# Reading a nanobody interface, one substitution at a time

Target, the N-terminal domain of a PadR-type transcription regulator: MTLNRKFFLGFIRIHILHKASQGEIYGVQMIKELENHGYEVSPGTMYPILHALEREGFLKSRKENVQGKIRKYYRITGKGQKILTESRKKVSELTREIMV

Starting design, a nanobody: EVQLVESGGGLVQAGDSLRLSCTASGRINANYLFAWFRQAPGKEREFVSVIFWFVGVTDYADSVRGRFSISADSAKNTVYLQMNSLKPEDTAVYYCAVLYIKLTGGEMTWDGYQHWGQGTQVTVSS

Computed backbone of the complex, before any changes:
């Protein structure tokens, strides 16, 4: 049994929440960080995910003028932190079943 | 072809520490999951620890929780298992394993690839 689109989307969303729990993040930063670790995520994939996470209340953004350009920073919310914790537990349980 | 090489095993006394390393040779991307298993003589292979960097997951078997710590250096394709406060019951051959998760068209599937190292012996004398 393969885990399909929901499994992949869950991992990407969990990763973003994971990084956001360590400090504020922004789209370009996330794309570059993932690229440096060998994972390519386009802006056309990254930004809709960030927007969805904010709409769902897991992230909250603020805008800042950085050297004449507007940059959107995201921080994790309490709701986001709760989901991150629950998601990590689910991933661990799945991993143990697969690796046995 | 991916190969895993464990190192760092040895003979130590109870209470000592050891650090195991597992280096992947060949092509592995950042979406792989690393795990440590161990097998003592006459026993079944048991789970020790897992790390999945992509989602920030680490987990441990209850018997090693608080004493063992898993970490990764993705730039070197290397995973570490820091084993502190070793006990004679930790004596086993320790195996590194990796699972490659394939991403195609936004779908994640198990690629079917599981790679196991040859193992490194850890012996803890009382």
């Amino acid at each position: 049994m393969t885990l399909n689109r929901k499994f992949f989307l869950g991992f990407i969303r969990i990763h973003i929440l994971h990084k956001a729990s360590q400090g504020e993040i922004y789209g370009v930063q996330m794309i570059k960080e993932l690229e440096n670790h060998g994972y390519e995520v386009s802006p056309g994939t990254m930004y809709p995910i960030l927007h969805a996470l904010e709409r769902e209340g897991f992230l909250k953004s603020r805008k800042e003028n950085v050297q004449g350009k507007i940059r959107k920073y995201y921080r994790i919310t309490g709701k986001g932190q709760k989901i991150l914790t629950e998601s990590r537990k689910k991933v661990s349980e799945l991993t143990r079943e697969i690796m046995v | 072809e991916v190969q895993l090489v464990e190192s760092g095993g040895g003979l130590v006394q109870a209470g000592d520490s050891l650090r195991l390393s597992c280096t992947a040779s060949g092509r592995i991307n950042a979406n792989y999951l690393f795990a440590w298993f161990r097998q003592a003589p006459g026993k079944e292979r048991e789970f020790v620890s897992v790390i999945f960097w992509f989602v920030g997951v680490t987990d441990y078997a209850d018997s090693v929780r608080g004493r063992f710590s898993i970490s990764a250096d993705s730039a070197k394709n290397t995973v570490y298992l820091q084993m502190n406060s070793l006990k004679p019951e930790d004596t086993a051959v320790y195996y590194c394993a990796v699972l490659y998760i394939k991403l195609t068209g936004g779908e994640m599937t198990w690629d079917g690839y599981q790679h196991w190292g040859q193992g490194t012996q850890v012996t803890v004398s009382s």

Numbering runs sequentially along each chain, not by an antibody scheme. Every structure and outcome below is computed by a prediction model, and no experiment has confirmed any of them.

The site on the target is largely greasy. Leu3, Phe7, Phe8, Phe11 and Ile14 lie near its start, and Val91, Ile98 and Met99 near its end. Polar and charged residues surround them: Arg5, His15, His18, His37, Tyr39, Arg88, Ser92 and Arg96. The nanobody meets this surface mainly with its second and third binding loops, CDR2 and CDR3, helped by CDR1.

Each step below asks what one set of substitutions does to the reference, meaning the best design so far. Try to answer before reading on.

## Step 1: Val55 to Ile, Met108 to Asn, Trp110 to Leu

In the starting design, Val55 in CDR2 packs against the target's Phe11 and Ile14. In CDR3, Met108 touches Phe11 and Trp110 touches Ile98. What happens when all three change together?

Prediction: binding is much stronger, and this design becomes the reference. Ile55 now packs on the target's Ile14 and Val91, and its backbone hydrogen-bonds to Arg88. Leu110 packs on Leu3 and Phe8 and pairs backbone to backbone with Leu3, while Asn108 makes only slight contact. The whole pose shifts, and the binder's Asn31 gains hydrogen bonds to Tyr39 and the backbone of His37. The three substitutions arrive together, so the gain can't be divided among them.

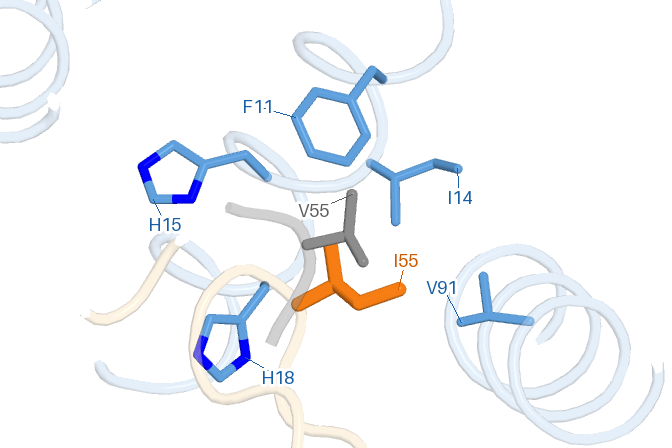
Val55 to Ile, with the old side chain in gray, the new one in orange and the target's Phe11, Ile14, His15, His18 and Val91 in blue. Here and below, any dashes link polar atoms that lie close in one sampled model; some don't hold up in repeat predictions, and the text doesn't count them.

## Step 2: Phe54 to Tyr, Gly56 to Asn, Asp111 to Gly

Phe54 in CDR2 sits among the target's Phe11, His15, Leu34, His37 and Tyr39, and its backbone hydrogen-bonds to His15. The backbone of Gly56 does the same with Arg88, and Asp111 in CDR3 hydrogen-bonds to Thr2. Can these three positions take new side chains?

Prediction: binding is much weaker, so the reference stays. The model finds no placement it trusts, which leaves no new contacts to read. One possible cause is that Asn56 adds a side chain where glycine had none, but the blame can't be assigned within the trio.

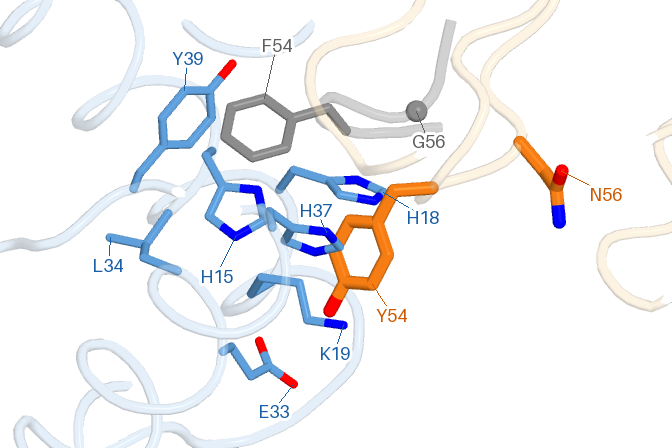
Phe54 to Tyr and Gly56 to Asn, laid onto the earlier design's pose, near the target's His15, His18, Leu34, His37 and Tyr39.

## Step 3: Phe52 to Pro, Gly56 to Thr, Leu99 to Arg

Phe52 in CDR2 packs on the target's Phe11 and Val91. Gly56 offers its backbone to Arg88, and Leu99 in CDR3 rests on Met99. How does the interface respond to a proline, a threonine and an arginine?

Prediction: much weaker binding, and the reference is unchanged. Again the binder has no reliable position in the model. Arg99 would bring a charge to the greasy side chain of the target's Met99, which may contribute, though the three effects remain tangled.

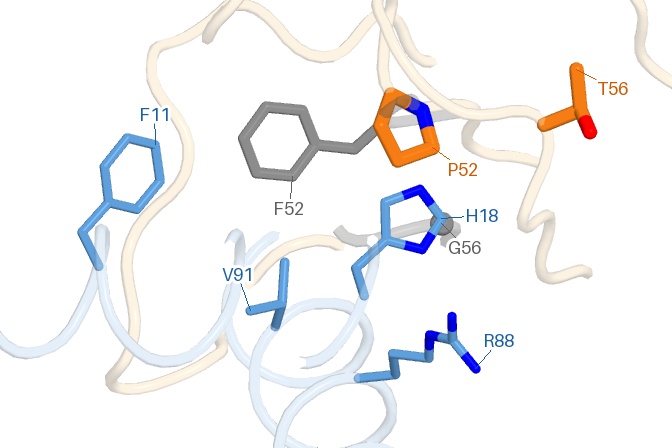
Phe52 to Pro and Gly56 to Thr, laid onto the earlier design's pose, near the target's Phe11, His18, Arg88 and Val91.

## Step 4: Leu110 to Phe

Leu110 in CDR3 packs on the target's Leu3 and Phe8 and pairs with Leu3 through the backbone. Would a larger, aromatic side chain do as well here?

Prediction: binding is weaker, and Leu110 is kept. Phe110 holds on to Leu3, including the backbone pairing, but loses Phe8. The neighboring Asp111 also gives up its hydrogen bond to Thr2. The ring is probably too large to fit here without disturbing its surroundings.

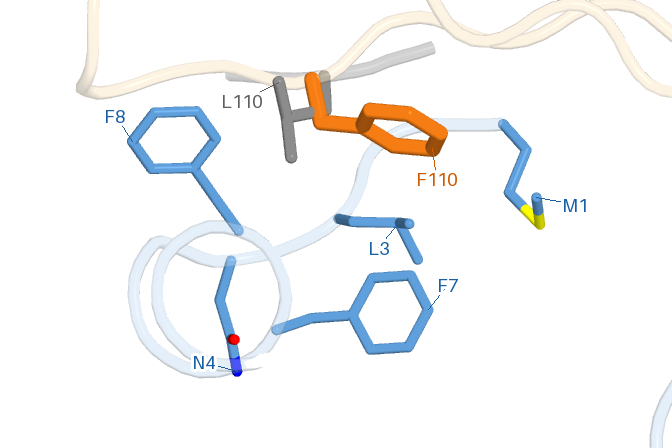
Leu110 to Phe, near the target's Met1, Leu3, Asn4, Phe7 and Phe8.

## Step 5: Ile55 to Gly

Ile55 packs on the target's Ile14 and Val91, and its backbone hydrogen-bonds to Arg88. Glycine keeps a backbone but has no side chain. Is the backbone enough?

Prediction: the substitution leaves binding much weaker, so Ile55 remains in the reference. The model no longer places the binder with confidence. The likely reason is the loss of the greasy side chain that filled the space beside Ile14 and Val91.

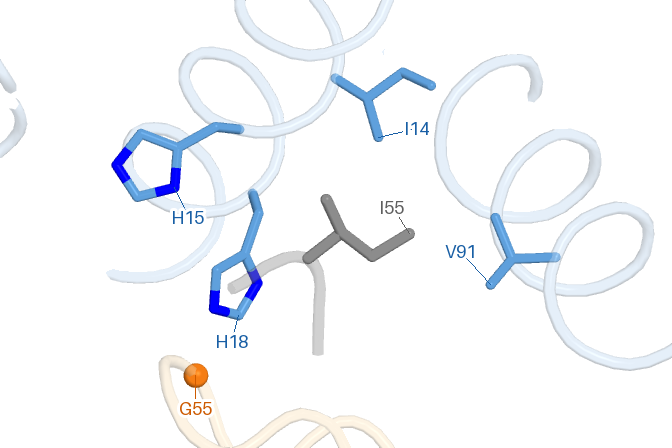
Ile55 to Gly, laid onto the earlier design's pose, near the target's Ile14, His15, His18 and Val91.

## Step 6: Leu33 to Phe, Ala35 to Lys, Val50 to Asn

Leu33 and Ala35 in CDR1 make only light contact around the target's Thr95 and Met99. Val50 in CDR2 packs on Thr95. What do a ring, a positive charge and an amide bring?

Prediction: much weaker binding, and none of the three is carried forward. Yet each finds a partner: Phe33 packs on Val91 and Thr95, Lys35 hydrogen-bonds to the backbone of Thr95, and Asn50 hydrogen-bonds to Ser92. Elsewhere, backbone hydrogen bonds disappear from Trp53 to His18, from Ile101 to Tyr39 and between Leu110 and Leu3. Those distant losses may outweigh the local gains, but no single substitution can be held responsible.

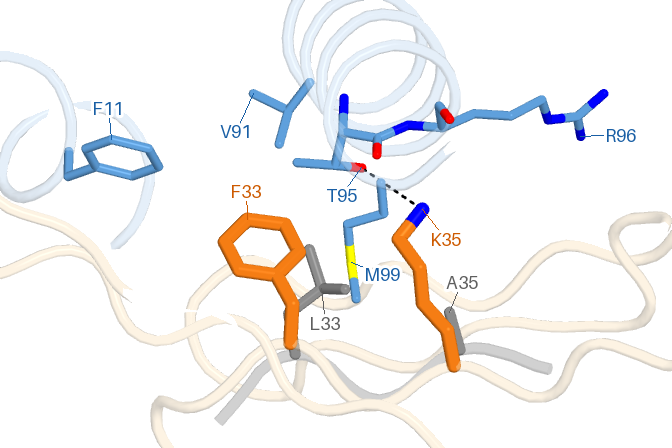
Leu33 to Phe and Ala35 to Lys, near the target's Phe11, Val91, Thr95, Arg96 and Met99.

## Step 7: Ile55 to Phe, Gly56 to Tyr, Leu99 to Val

Ile55 packs on the target's Ile14 and Val91, and the backbones of both Ile55 and Gly56 hydrogen-bond to Arg88. Leu99 packs on Met99. Does CDR2 have room for two rings while Leu99 shrinks to valine?

Prediction: binding is again much weaker, and the reference stands. No dependable pose emerges. Crowding by the two large rings is a reasonable suspicion, but the smaller Val99 changes at the same time.

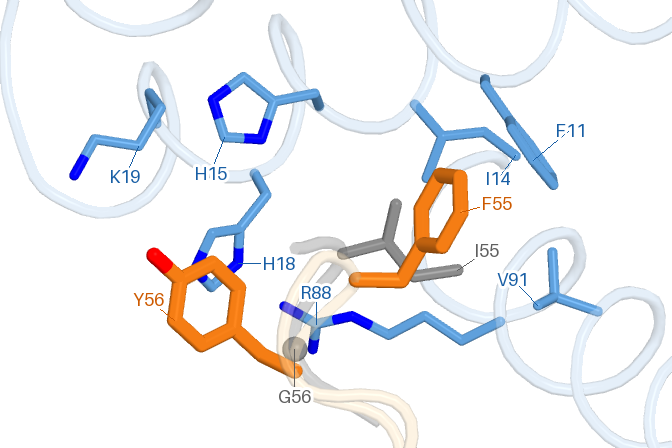
Ile55 to Phe and Gly56 to Tyr, near the target's Phe11, Ile14, His15, His18, Arg88 and Val91.

## Step 8: Ile101 to Asn

Ile101 in CDR3 packs on the target's Leu3 and Phe11, while its backbone hydrogen-bonds to Tyr39. How would a polar side chain fare in its place?

Prediction: much weaker, so Ile101 stays. The model loses its grip on where the binder sits. Asparagine's polar amide is probably a poor match for greasy Leu3 and Phe11.

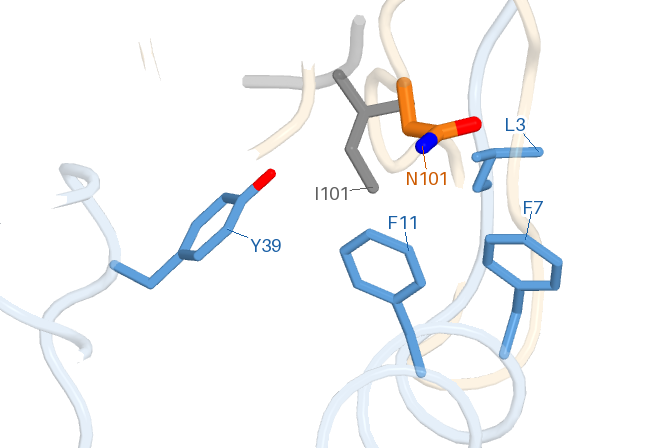
Ile101 to Asn, laid onto the earlier design's pose, near the target's Leu3, Phe7, Phe11 and Tyr39.

## Step 9: Phe52 to Tyr

Phe52 packs on the target's Phe11 and Val91. Tyrosine has the same ring plus a hydroxyl group. Does that small addition matter?

Prediction: it does, with much weaker binding, and Phe52 is retained. Tyr52 still packs on both Phe11 and Val91. Elsewhere, Asn31 stops packing on His37 and Glu107 starts packing on Val41. These contacts don't explain so large a drop; a polar hydroxyl in greasy surroundings is one possible cost.

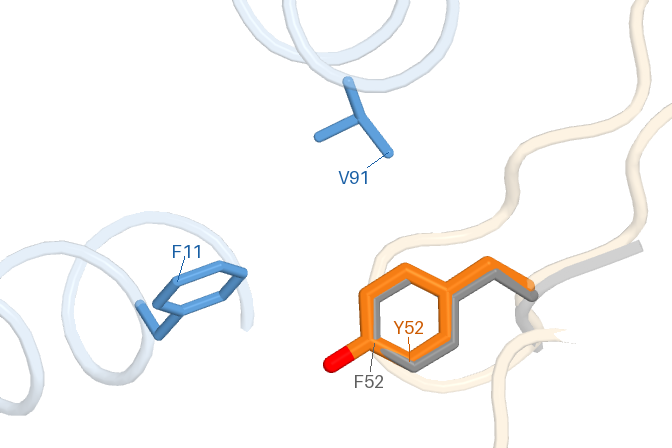
Phe52 to Tyr, near the target's Phe11 and Val91.

## Step 10: Val50 to Leu

Val50 in CDR2 packs on the target's Thr95. Leucine is also greasy, but slightly larger. Is there space for it?

Prediction: binding is stronger, and Leu50 joins the reference. The new side chain packs on Ser92 as well as Thr95. Its extra reach is the likely source of the gain.

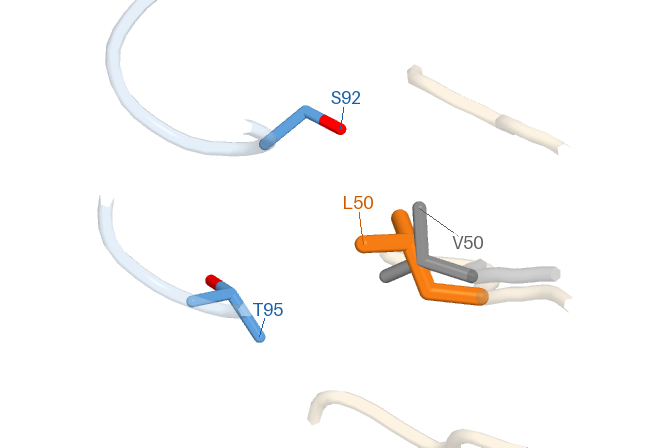
Val50 to Leu, near the target's Ser92 and Thr95.

## Step 11: Ala30 to Gly, Ile55 to Gly, Glu107 to Tyr

Ala30 in CDR1 just grazes the target's His37. Ile55 packs on Ile14, Arg88 and Val91. Glu107 in CDR3 forms a salt bridge with Arg5, packs on Val41 and hydrogen-bonds to Thr45 and the backbone of Ser42. What becomes of the interface when all three are replaced?

Prediction: much weaker binding, with the reference left as it was. The binder's placement is too uncertain to interpret. Ile55 to Gly was already very costly alone, so it may account for much of this. Losing the negative charge that faces Arg5 could add to the damage, but this trial can't show it.

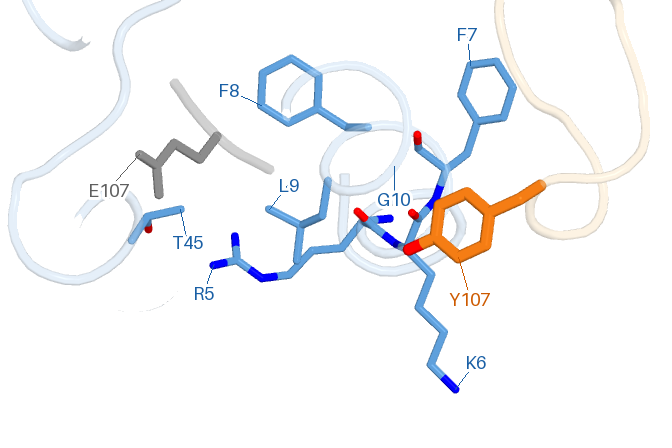
Glu107 to Tyr, laid onto the earlier design's pose, near the target's Arg5, Phe8, Leu9 and Thr45.

## Step 12: Gln114 to Leu

Gln114 in CDR3 packs on the target's Met99. Would a greasy side chain suit this greasy neighbor better?

Prediction: binding is weaker, and Gln114 is kept. Leu114 still packs on Met99. Asn29 gains contact with His37 and Phe37 with Val100, while Ile101 loses Phe7. This mixed picture gives no clear reason for the result.

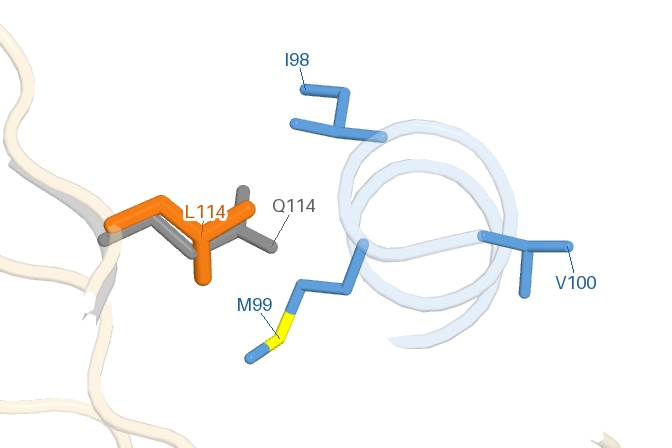
Gln114 to Leu, near the target's Ile98, Met99 and Val100.

## Step 13: Leu103 to Phe

Leu103 in CDR3 packs on the target's Phe8 and Tyr39, two aromatic residues. Does a ring of its own improve the match?

Prediction: no, binding is weaker, and Leu103 remains. Phe103 keeps both partners and adds Phe7, but the binder's Leu110 loses its packing on Phe8. The larger ring may gain its own contact at a neighbor's expense.

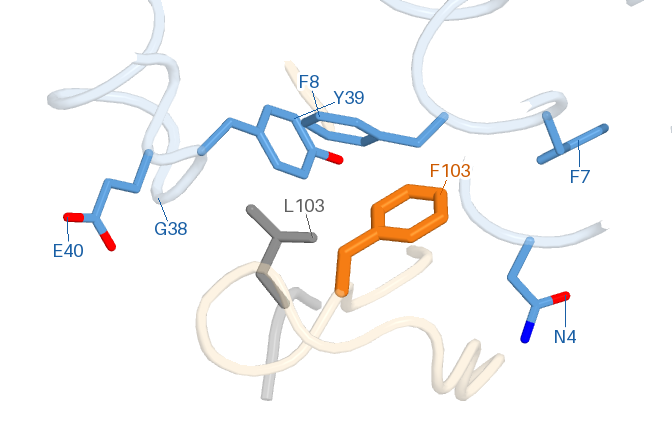
Leu103 to Phe, near the target's Asn4, Phe7, Phe8, Gly38, Tyr39 and Glu40.

## Step 14: Ile101 to Leu

Ile101 now packs on the target's Phe7 and Phe11, with its backbone hydrogen-bonded to Tyr39. Leucine has the same number of atoms and is just as greasy, but it branches differently. Can shape alone make a difference?

Prediction: binding is stronger, and Leu101 enters the reference. It packs on Leu3 and Phe11 and keeps the backbone hydrogen bond to Tyr39. Nearby, Glu107 gains a hydrogen bond to Ser42, and Asn108 pairs backbone to backbone with Arg5. The new shape may let CDR3 settle better against the target.

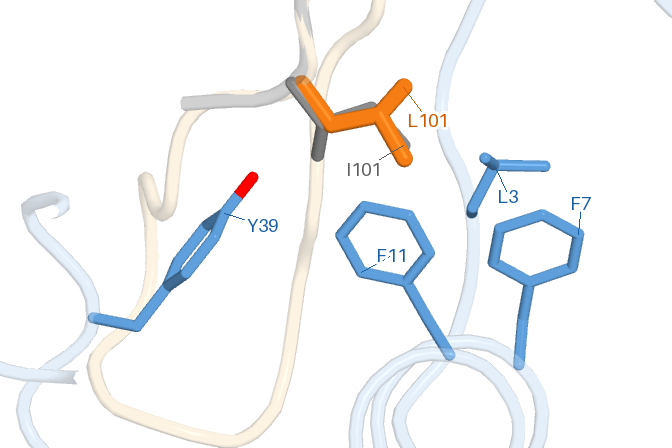
Ile101 to Leu, near the target's Leu3, Phe7, Phe11 and Tyr39.

## Step 15: Asp59 to Gln

Asp59 in CDR2 forms a salt bridge with the target's Arg96, and it packs on and hydrogen-bonds to Ser92. Glutamine is polar but uncharged. Is polarity sufficient?

Prediction: binding is much weaker, and Asp59 stays in place. The model offers no firm pose for the variant. Losing the negative charge opposite Arg96 is the likely reason.

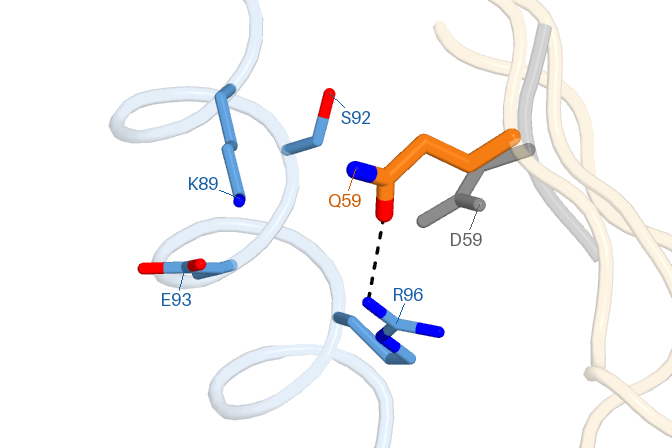
Asp59 to Gln, near the target's Lys89, Ser92, Glu93 and Arg96.

## Step 16: Phe54 to Ser

Phe54 packs on the target's Phe11, His15, Leu34, His37 and Tyr39, and its backbone hydrogen-bonds to His15. Could a small polar side chain make up for the ring with hydrogen bonds?

Prediction: much weaker binding, so Phe54 is retained. Ser54 does hydrogen-bond to His15 through its side chain and to His18 through its backbone, but the broad packing is gone. Gly56 also loses its backbone hydrogen bond to Arg88. Serine is probably too small to fill the space the ring occupied.

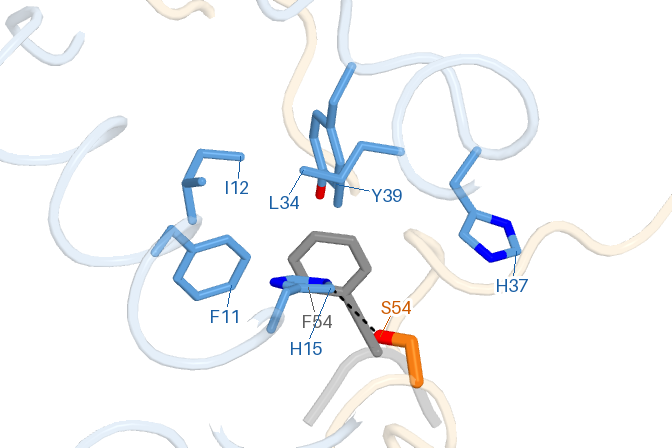
Phe54 to Ser, near the target's Phe11, Ile12, His15, Leu34, His37 and Tyr39.

## Step 17: Gly56 to Phe

Gly56 has no side chain, and its backbone hydrogen-bonds to the target's Arg88. What does a large ring do here on its own?

Prediction: binding is much weaker, and the glycine stays. Phe56 packs on His15 and His18, but the backbone hydrogen bond to Arg88 is lost. So are Leu50's packing on Ser92 and Phe52's on Val91. The bulk of the ring probably pushes CDR2 out of its favorable position.

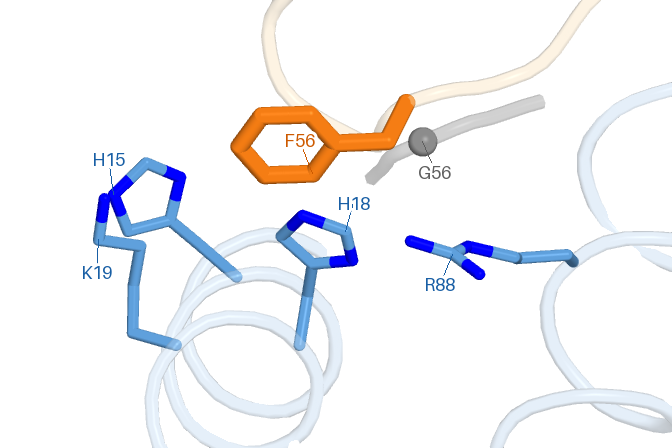
Gly56 to Phe, near the target's His15, His18, Lys19 and Arg88.

## Step 18: Asn29 to Ser, Leu103 to Ile, Glu107 to Tyr

Asn29 in CDR1 packs on and hydrogen-bonds to the target's His37. Leu103 packs on Phe8 and Tyr39. Glu107 has its salt bridge with Arg5, hydrogen bonds to Ser42 and Thr45, and packing on Val41 and Thr45. How much depends on these three side chains?

Prediction: a great deal, as binding is much weaker and the reference holds. Ile103 keeps both of its partners, but Ser29 only skims His37. Tyr107 packs on Glu40 and has none of the glutamate's former contacts. The lost charge opposite Arg5 is a likely contributor, although the trial doesn't isolate it.

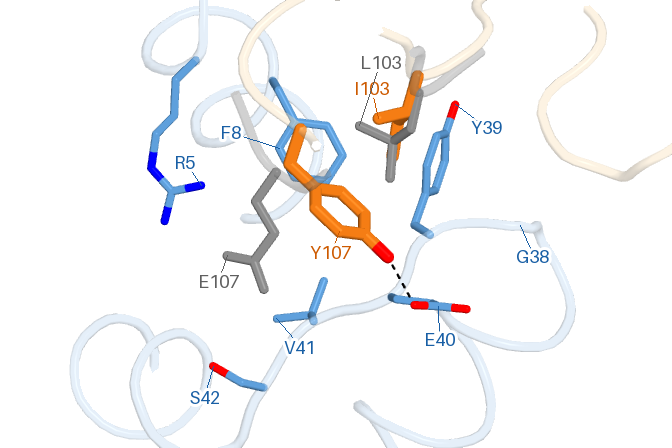
Leu103 to Ile and Glu107 to Tyr, near the target's Arg5, Phe8, Tyr39, Glu40, Val41 and Ser42.

## Step 19: Leu33 to Trp, Gly56 to Trp, Glu107 to Trp

Leu33 packs on the target's Thr95, Gly56 gives its backbone to Arg88, and Glu107 holds Arg5, Ser42 and Thr45. Can the interface take tryptophan at all three places?

Prediction: binding is much weaker, and the reference is unchanged. No trustworthy arrangement appears. A large ring at position 56 was already very costly alone, so bulk there may be part of the problem, but the other two shares are unknown.

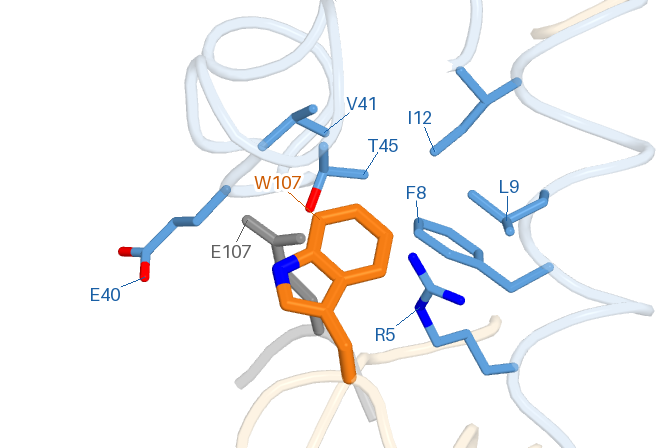
Glu107 to Trp, near the target's Arg5, Phe8, Leu9, Glu40, Val41 and Thr45.

## The final design

The best design overall is the reference from Step 14. It differs from the start by Val50 to Leu, Val55 to Ile, Ile101 to Leu, Met108 to Asn and Trp110 to Leu, and its predicted binding is much stronger.

Final design: EVQLVESGGGLVQAGDSLRLSCTASGRINANYLFAWFRQAPGKEREFVSLIFWFIGVTDYADSVRGRFSISADSAKNTVYLQMNSLKPEDTAVYYCAVLYLKLTGGENTLDGYQHWGQGTQVTVSS

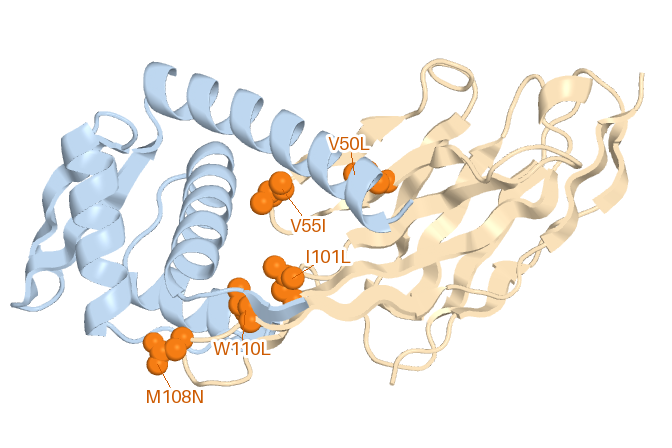
The whole final complex, with the target in pale blue, the binder in pale orange and the side chains that differ from the start as orange spheres.

## What this target wants from a binder

The predictions favor a greasy, closely fitted center with charges at its edges. In CDR2, phenylalanine suits positions 52 and 54: the first packs on the target's Phe11 and Val91, the second among Phe11, His15, Leu34, His37 and Tyr39. Tyrosine at 52 and serine at 54 were each very costly alone. Position 55 wants a mid-sized greasy side chain. Isoleucine serves well and glycine fails, while phenylalanine was tried only in company. Leucine at 50 gains by reaching Ser92 and Thr95.

Position 56 is best left as glycine, with its backbone free to meet Arg88. Phenylalanine failed there alone, and every group of substitutions that changed this glycine failed too.

In CDR3, leucine is favored at 101, 103 and 110, against Leu3, Phe8, Phe11 and Tyr39. Phenylalanine weakened binding at 103 and 110, and asparagine at 101 was far worse. Greasy character is not enough by itself: shape and size count, and at 114 glutamine did better than leucine for reasons the contacts leave unclear.

Acids belong opposite the target's arginines. Asp59 faces Arg96, and removing its charge alone was very costly. Glu107 faces Arg5 and also holds Ser42 and Thr45. Every trial that replaced it did badly, but always alongside other changes, so its importance is likely rather than shown.

What to avoid, then, is polar groups in the greasy center, bulk at position 56, oversized rings in CDR3, and the loss of an acid that faces an arginine. A new contact is not proof of improvement either, since several weaker variants gained one while losing others elsewhere.